# Substitutions in a minibinder against a CheW-like protein

The target is a bacterial CheW-like domain-containing protein.

Target sequence: MLLLLFETSDGRYALDSRDVVEIIPLVIPKKITAGPAYMAGIINYRGEPVPIFDLCALADGTPCKHLYSTRIILVRYPLAAEREKLVGLIAERVTDVVKSDHTDLGSSGILIDEALNSSAAGSGNDEIIQRFDLQGIIPKDVVCELFKE

Starting minibinder: MRLTIIVRYRHRGETRTVTVTVELDPDRPRITLTGFDLEPGDEADFEVKDDDGRVLLSLSQELDFEDDTLNFFFRVPDGDDDVLYVARLRRRR

Computed backbone of the complex, before any changes:
Amino acid sequence: MLLLLFETSDGRYALDSRDVVEIIPLVIPKKITAGPAYMAGIINYRGEPVPIFDLCALADGTPCKHLYSTRIILVRYPLAAEREKLVGLIAERVTDVVKSDHTDLGSSGILIDEALNSSAAGSGNDEIIQRFDLQGIIPKDVVCELFKE
Amino acid sequence: MRLTIIVRYRHRGETRTVTVTVELDPDRPRITLTGFDLEPGDEADFEVKDDDGRVLLSLSQELDFEDDTLNFFFRVPDGDDDVLYVARLRRRR
Repeated sequence: MLLLLFETSDGRYALDSRDVVEIIPLVIPKKITAGPAYMAGIINYRGEPVPIFDLCALADGTPCKHLYSTRIILVRYPLAAEREKLVGLIAERVTDVVKSDHTDLGSSGILIDEALNSSAAGSGNDEIIQRFDLQGIIPKDVVCELFKE
Repeated sequence: MRLTIIVRYRHRGETRTVTVTVELDPDRPRITLTGFDLEPGDEADFEVKDDDGRVLLSLSQELDFEDDTLNFFFRVPDGDDDVLYVARLRRRR
């Protein structure tokens, strides 16, 4: 499978590239008055309103830095009954697409990037890439309110 | 499948254009382009075309102060699916 590699404030992650619609530059979403702090707001993506969530804020409560590298990852977020909705995820860096056959990842979902092998001598734990599972990263009450689920 | 990648960038007021033809391999979605005189804050315009001249990606990005590369992501159809590729523009050291 092909994996998208990206970074947040708390680590490095891999996402199934089939769940990725597009990676776009950071645009400032329109804030929603009653939304949770980790919801950055809404953008207009090709005529559709798309909710944007900040992965750094979800991880440790502090928004992602607005660097030139900061991106919105547009994904197909899974809902009940095999439905899906378009959601944006802010990440501080989106770095690579790699082939992986790691279907046997445990509950930790730990990956070792082949390209990182040659440079990994300095800090083994810092080179660990965790599998990012879209299921359930947004609290269910927020999902229900946004998508009328 | 072959793509044409066109990179235009400015470095200290000089505009440079590099055109590369790449043979795609869906098992190797990373395309690394090297030898660019990019510095942090420099902007690169990036365009990807297929053999028919259809534009698959056209955008600009600036090199971050902590980075050695610009990463551009694009999808190319492959049968019933499409494949996500990354083109990585690595600056000259």

All structures and outcomes here are computed predictions rather than measurements.

## 1. What do Pro26Asp and Asp64Phe do to the starting binder?

The modelled interface deteriorates sharply. Both substitutions lie in loops. Pro26 grazes target Leu2, whereas aspartate finds no lasting partner. Phe64 still rests against target Tyr68 but cannot make Asp64's hydrogen bonds to the backbone of target Tyr68 and Ser69. Neither substitution can be blamed alone. The starting design remains the template, the best so far, on which the next candidate is built.

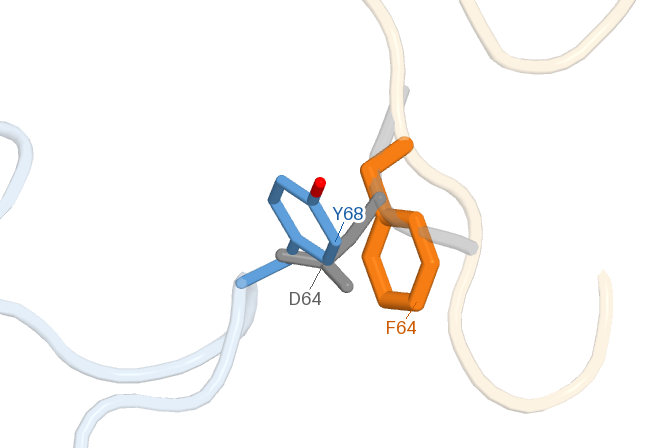
Asp64Phe beside target Tyr68, with the old binder overlaid on the new pose, the old side chain gray, the new one orange and the target blue. The close-ups each come from a single predicted structure, whose polar contacts are dashed; the description keeps to bonds found in a majority of the models.

## 2. How does the binder respond to Asp67Glu?

It becomes a better predicted binder. This loop residue keeps its salt bridge to target Arg93 and now also lies against that residue, plausibly because glutamate carries the same charge with more reach. Elsewhere, binder Leu84 gains contact with target Val20 and Ile23. Glu67 enters the template.

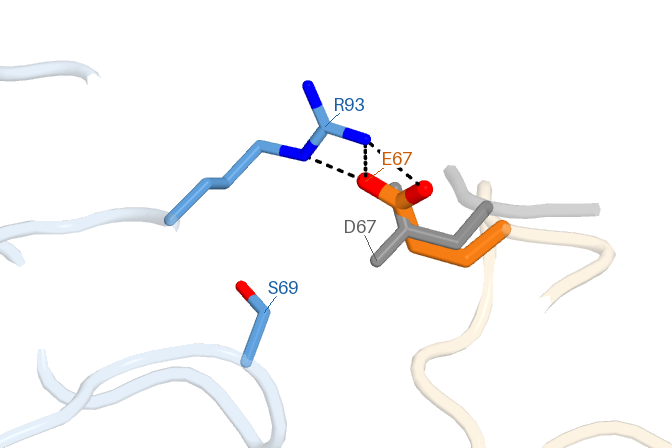
Asp67Glu with target Ser69 and Arg93.

## 3. What follows from Arg30Leu?

This candidate is a far poorer predicted binder and is dropped. Arg30, on strand 3, forms a salt bridge with target Asp96, while leucine holds no stable contact. Binder Asn71, Leu84 and Val86 also lose touch with target Thr95, Ile23 and Asp96, respectively, so the cause may extend beyond the missing charge.

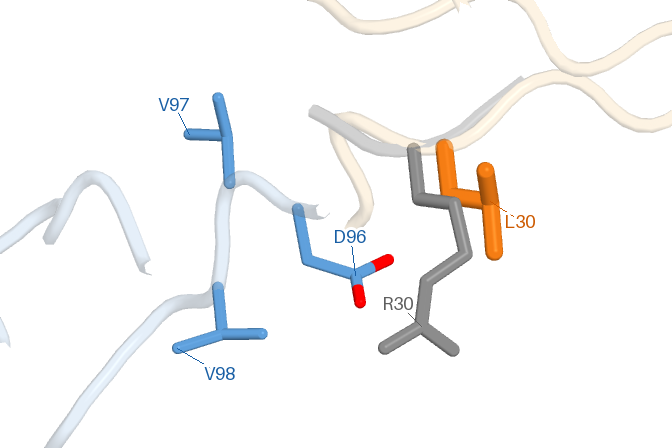
Arg30Leu near target Asp96, Val97 and Val98.

## 4. How does Leu84His fare?

The modelled interface deteriorates greatly, and leucine stays. From strand 7, Leu84 nestles against target Ser17, Val20, Ile23 and Val97. Histidine adds a hydrogen bond to the target's Val20 backbone but gives up Ile23 and Val97. A polar ring seems a poor match for this largely hydrophobic patch.

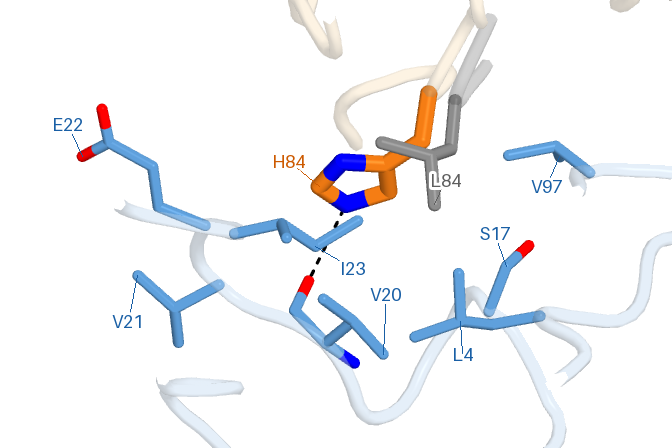
Leu84His among target residues including Ser17, Val20, Ile23 and Val97.

## 5. What happens when Glu62Arg reverses a charge?

The modelled interface improves, and Arg62 is carried forward. Old and new side chains alike lean from strand 5 onto target Tyr68, while binder Asp27 loses its packing against target Lys99. Arginine can interact favorably with aromatic rings, but the contacts themselves do not explain the gain.

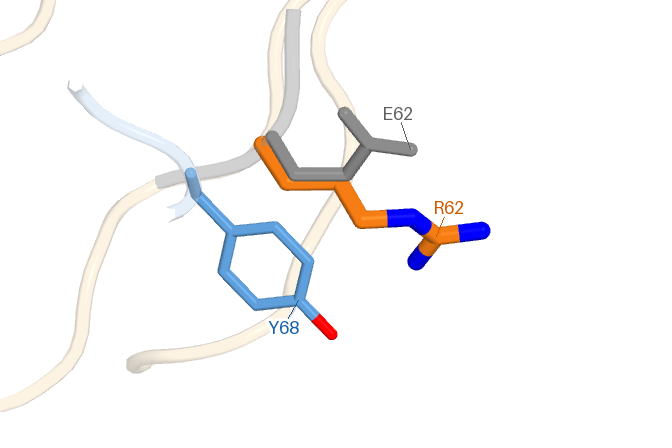
Glu62Arg beside target Tyr68.

## 6. What is the effect of Leu63Tyr?

The result is a poorer predicted binder, so the template stands. Either residue at this strand 5 position only brushes target Tyr68. Binder Phe65 loses its contact with that tyrosine, which may outweigh a new hydrogen bond from binder Asn71 to the backbone of target Thr95.

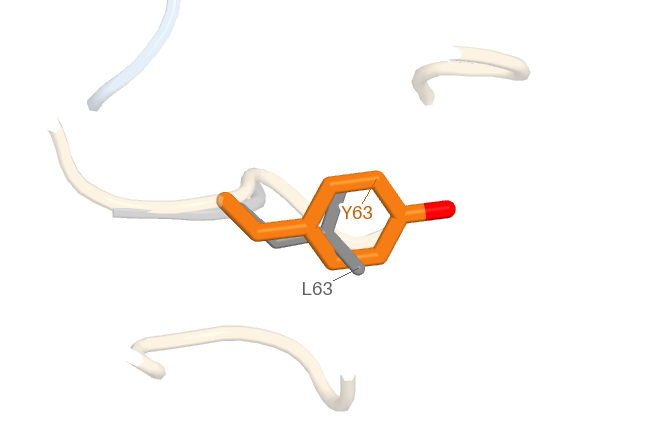
Leu63Tyr, with no target residue near enough to draw.

## 7. Where does Val86Leu leave the design?

The modelled interface holds about level, and valine is retained. On strand 7, Val86 touches target Asp96 and Val97, while the longer leucine touches only Asp96. Binder Asn71 and Phe73 also shed some contact with that target strand, at no evident cost.

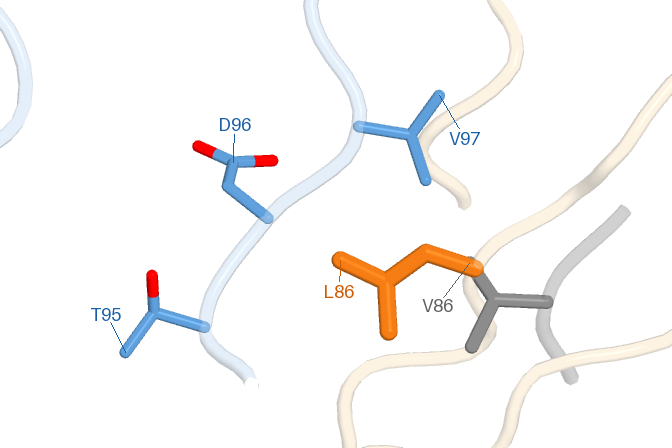
Val86Leu opposite target Thr95, Asp96 and Val97.

## 8. What comes of shortening a side chain with Asp64Ala?

Predicted binding is about the same, and the template keeps Asp64. Alanine stays against target Tyr68 but forfeits hydrogen bonds to its backbone and to target Ser69. Those bonds appear dispensable, so their loss alone probably does not account for the first candidate's decline.

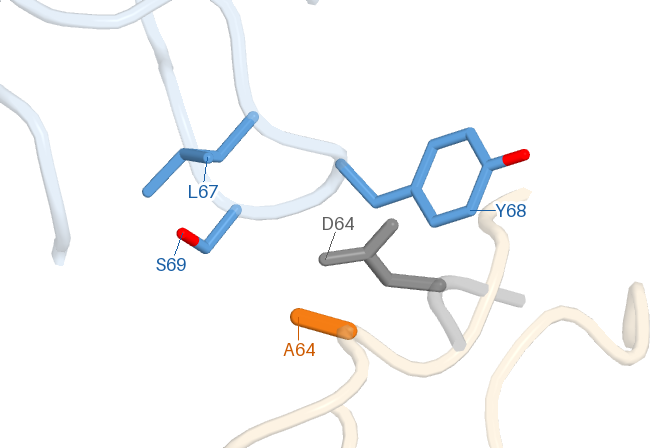
Asp64Ala alongside target Leu67, Tyr68 and Ser69.

## 9. How do Arg30Tyr and Arg75Tyr perform together?

They make a much poorer predicted binder and are discarded. In the template, Arg30 pairs with target Asp96, and Arg75 on strand 6 hydrogen-bonds to the backbone of target Ser17 and Val20. The candidate cannot be placed reliably on the target, so its contacts, and each tyrosine's share of the damage, are unknown.

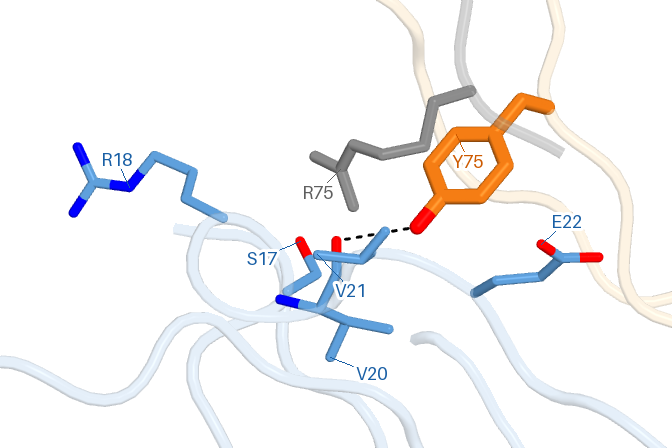
Arg75Tyr with target Ser17, Arg18, Val20, Val21 and Glu22.

## 10. What do Gly41Arg and Leu59Gln do as a pair?

The modelled interface improves, and both join the template. On strand 4, Arg41 settles against target Tyr68, which glycine hardly reaches, while binder Phe65 loses contact there. On strand 5, Gln59 replaces an unengaged leucine, meeting target Pro25 and hydrogen-bonding to the backbone of target Ile23, something a hydrocarbon side chain cannot do. Either substitution, or both, could supply the gain.

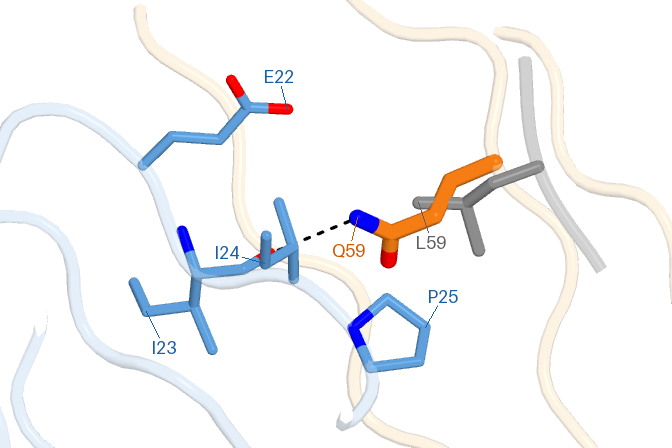
Leu59Gln beside target Glu22, Ile23, Ile24 and Pro25.

## 11. How does Arg30Lys compare with the template?

It is a comparable predicted binder and is not adopted. Lysine, also long and positive, preserves the salt bridge to target Asp96. Binder Val86 slips away from that aspartate without apparent penalty.

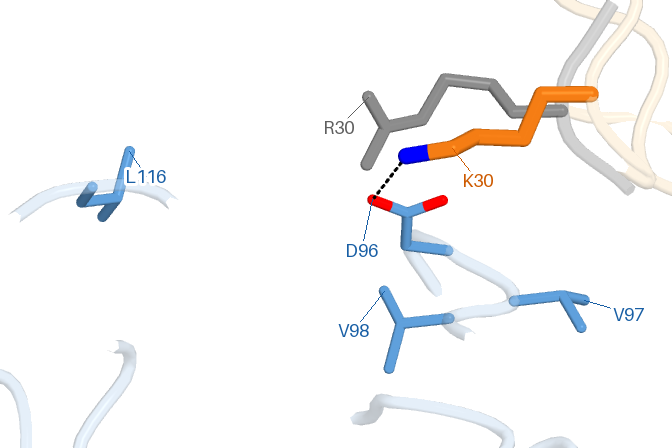
Arg30Lys near target Asp96, Val97, Val98 and Leu116.

## 12. What does the charge swap Arg75Glu bring?

A large deterioration of the modelled interface follows, so Arg75 stays. Glutamate only skims target Ser17, Val20 and Val21, and arginine's hydrogen bonds to the backbone vanish. The likely reason is that backbone carbonyls need a hydrogen-bond donor, which a carboxylate cannot provide.

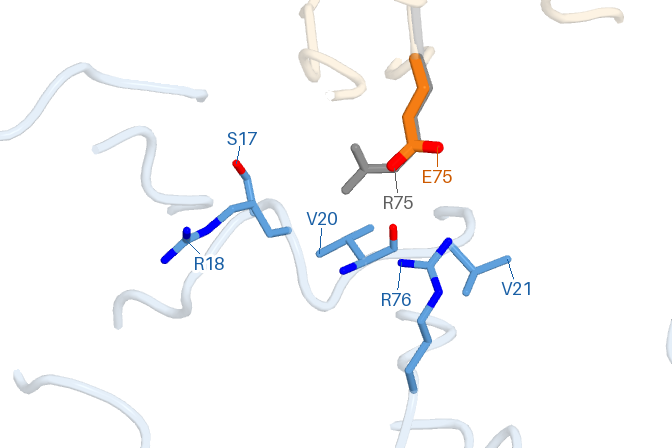
Arg75Glu with target Ser17, Arg18, Val20, Val21 and Arg76.

## 13. How does Arg30Val turn out?

Predicted binding hardly changes, and the template is unaltered. Valine loses the salt bridge and makes only glancing contact with target Asp96 and Val97, while binder Arg88 gains a hydrogen bond to the backbone of target Thr95. The bridge therefore looks nonessential here. Why leucine fares so much worse is unclear, though it is tested on an earlier template.

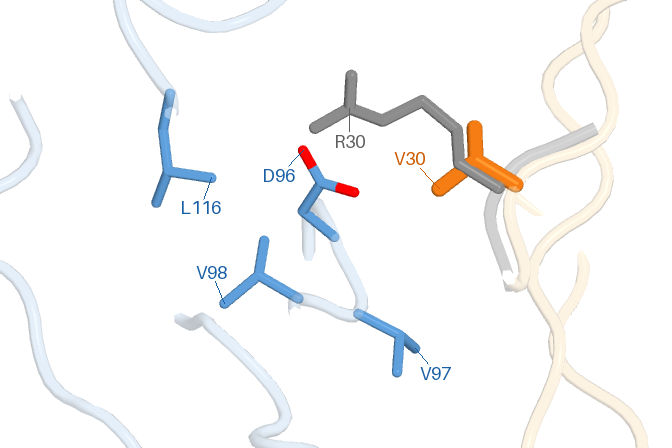
Arg30Val near target Asp96, Val97, Val98 and Leu116.

## 14. What results from Leu84Thr?

The candidate is a far poorer predicted binder and is set aside. Leucine's close fit with target Ser17, Val20 and Val97 gives way to faint contact with target Leu2, Ser17 and Val97. Threonine is shorter and more polar, so this result, like histidine's, suggests that the patch needs a sizeable aliphatic side chain.

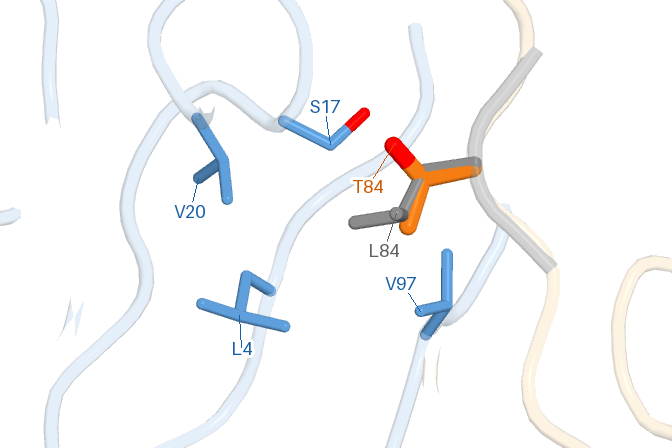
Leu84Thr facing target Leu4, Ser17, Val20 and Val97.

## 15. What happens when Gln61Gly removes a side chain?

The modelled interface is about as good as before, and Gln61 remains in the template. From strand 5, glutamine lies against target Arg71 and hydrogen-bonds to it, while glycine has no persistent contact. That interaction may contribute little, or a new hydrogen bond from binder Asn71 to the backbone of target Val94 may compensate.

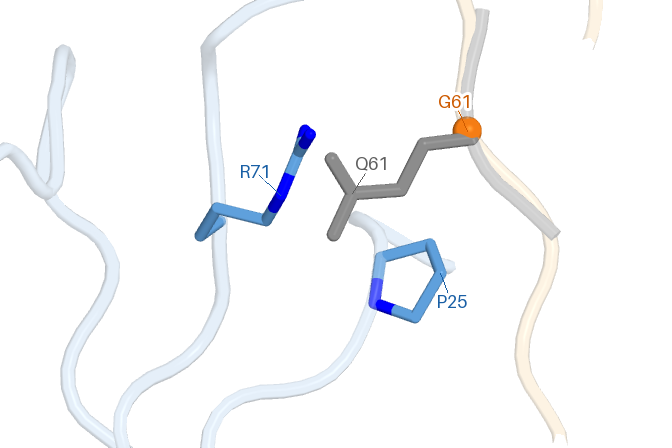
Gln61Gly with target Pro25 and Arg71.

## 16. How does the binder take Leu63Trp?

Its modelled interface deteriorates, so leucine is kept. Tryptophan, like leucine, scarcely meets target Tyr68, and binder Asn71 trades contact with target Thr95 for a hydrogen bond to the backbone of target Val94. Gln61Gly brings the same trade harmlessly, so these contacts explain little. Given the tyrosine result, large rings here may disturb the binder's own packing.

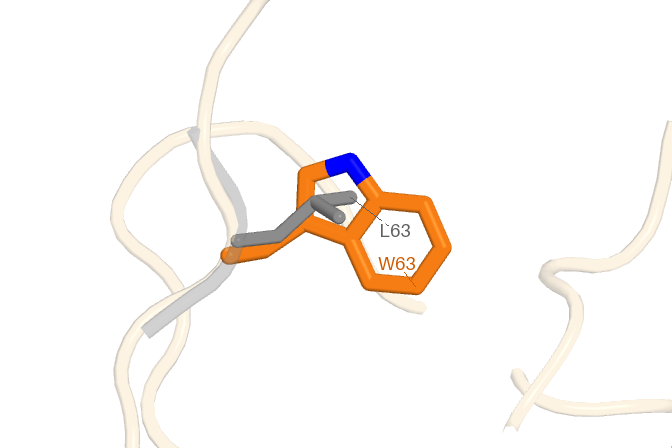
Leu63Trp, with no target residue within drawing range.

## 17. What about Asp64Glu combined with Leu84Arg?

The pair yields a much poorer predicted binder and is not kept. In the template, Asp64 bonds to the backbone of target Tyr68, and Leu84 covers target Ser17, Val20 and Val97. No dependable arrangement of the new complex emerges. A charge on that hydrophobic patch is a plausible cause, but its effect cannot be separated from that of Asp64Glu.

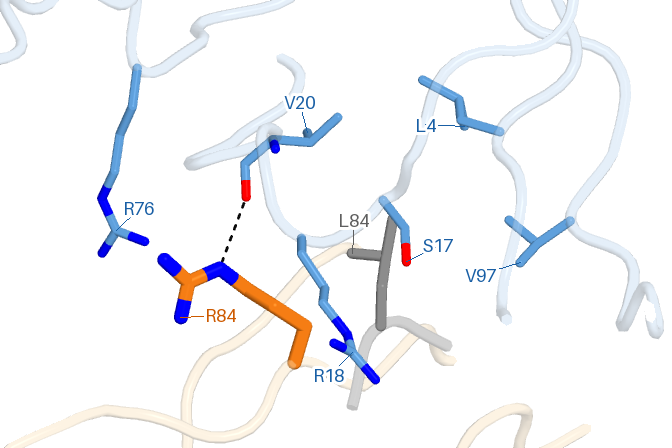
Leu84Arg among target residues including Leu4, Ser17, Val20 and Val97.

## 18. Where do Gln59Trp and Arg75Thr lead?

The modelled interface deteriorates severely, and neither is adopted. Trp59 loses glutamine's hold on target Ile23 and Pro25. The short Thr75 merely grazes target Val21, leaving arginine's bonds to the backbone unmade. Binder Arg41 and Gln61 also part from target Tyr68 and Arg71, respectively. Both substitutions remove hydrogen bonds to the target's backbone, so either could be responsible.

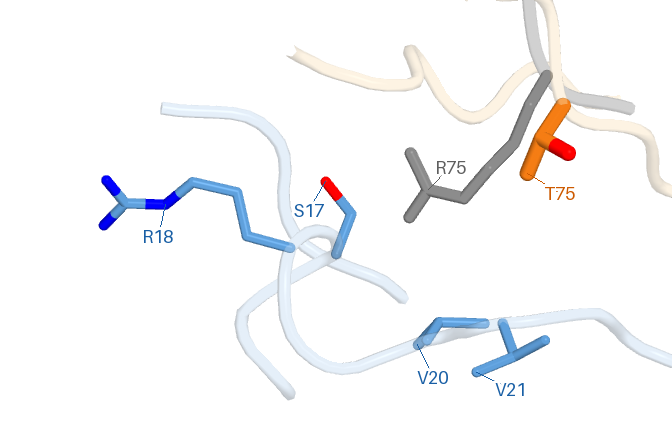
Arg75Thr with target Ser17, Arg18, Val20 and Val21.

## Which design comes out ahead?

The best is candidate 10, which carries Gly41Arg, Leu59Gln, Glu62Arg and Asp67Glu. It is a far better predicted binder than the starting design, and its interface is modelled with confidence.

Final sequence: MRLTIIVRYRHRGETRTVTVTVELDPDRPRITLTGFDLEPRDEADFEVKDDDGRVLLSQSQRLDFEEDTLNFFFRVPDGDDDVLYVARLRRRR

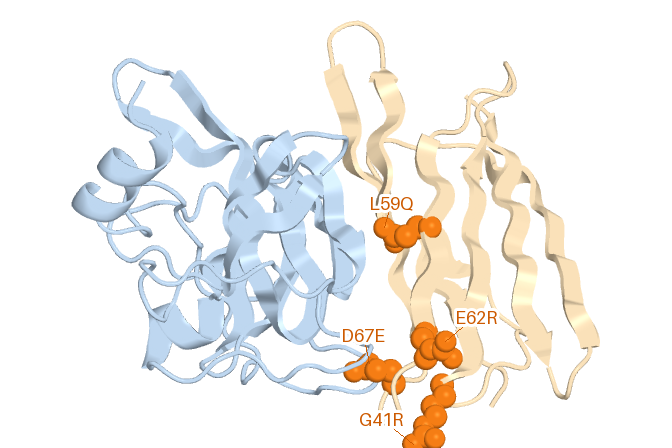
The final complex, with the target pale blue, the binder pale orange and the side chains that differ from the start as orange spheres.

## What does this target want from a binder?

The predictions most clearly favor leucine at binder position 84, against target Val20 and Val97, and a long hydrogen-bond donor, arginine, at 75, reaching the backbone of target Ser17 and Val20. Binder Phe73 spreads over target Leu4, Ile23 and Val94 through Val97, while binder Asp27 and Arg88 pair with target Lys99 and Asp96, though no substitution tests their importance.

Around this core, the models prefer glutamate at binder position 67 for target Arg93, and arginine at 62 beside target Tyr68. They also favor binder Arg41 and Gln59, which are supported only as a pair. Binder positions 61, 64 and 86 tolerate glycine, alanine and leucine, respectively, and position 30 accepts lysine or valine, although leucine fares badly on an earlier template.

The predictions argue against polar replacements at binder position 84, an acid at 75 and large aromatic rings at 63.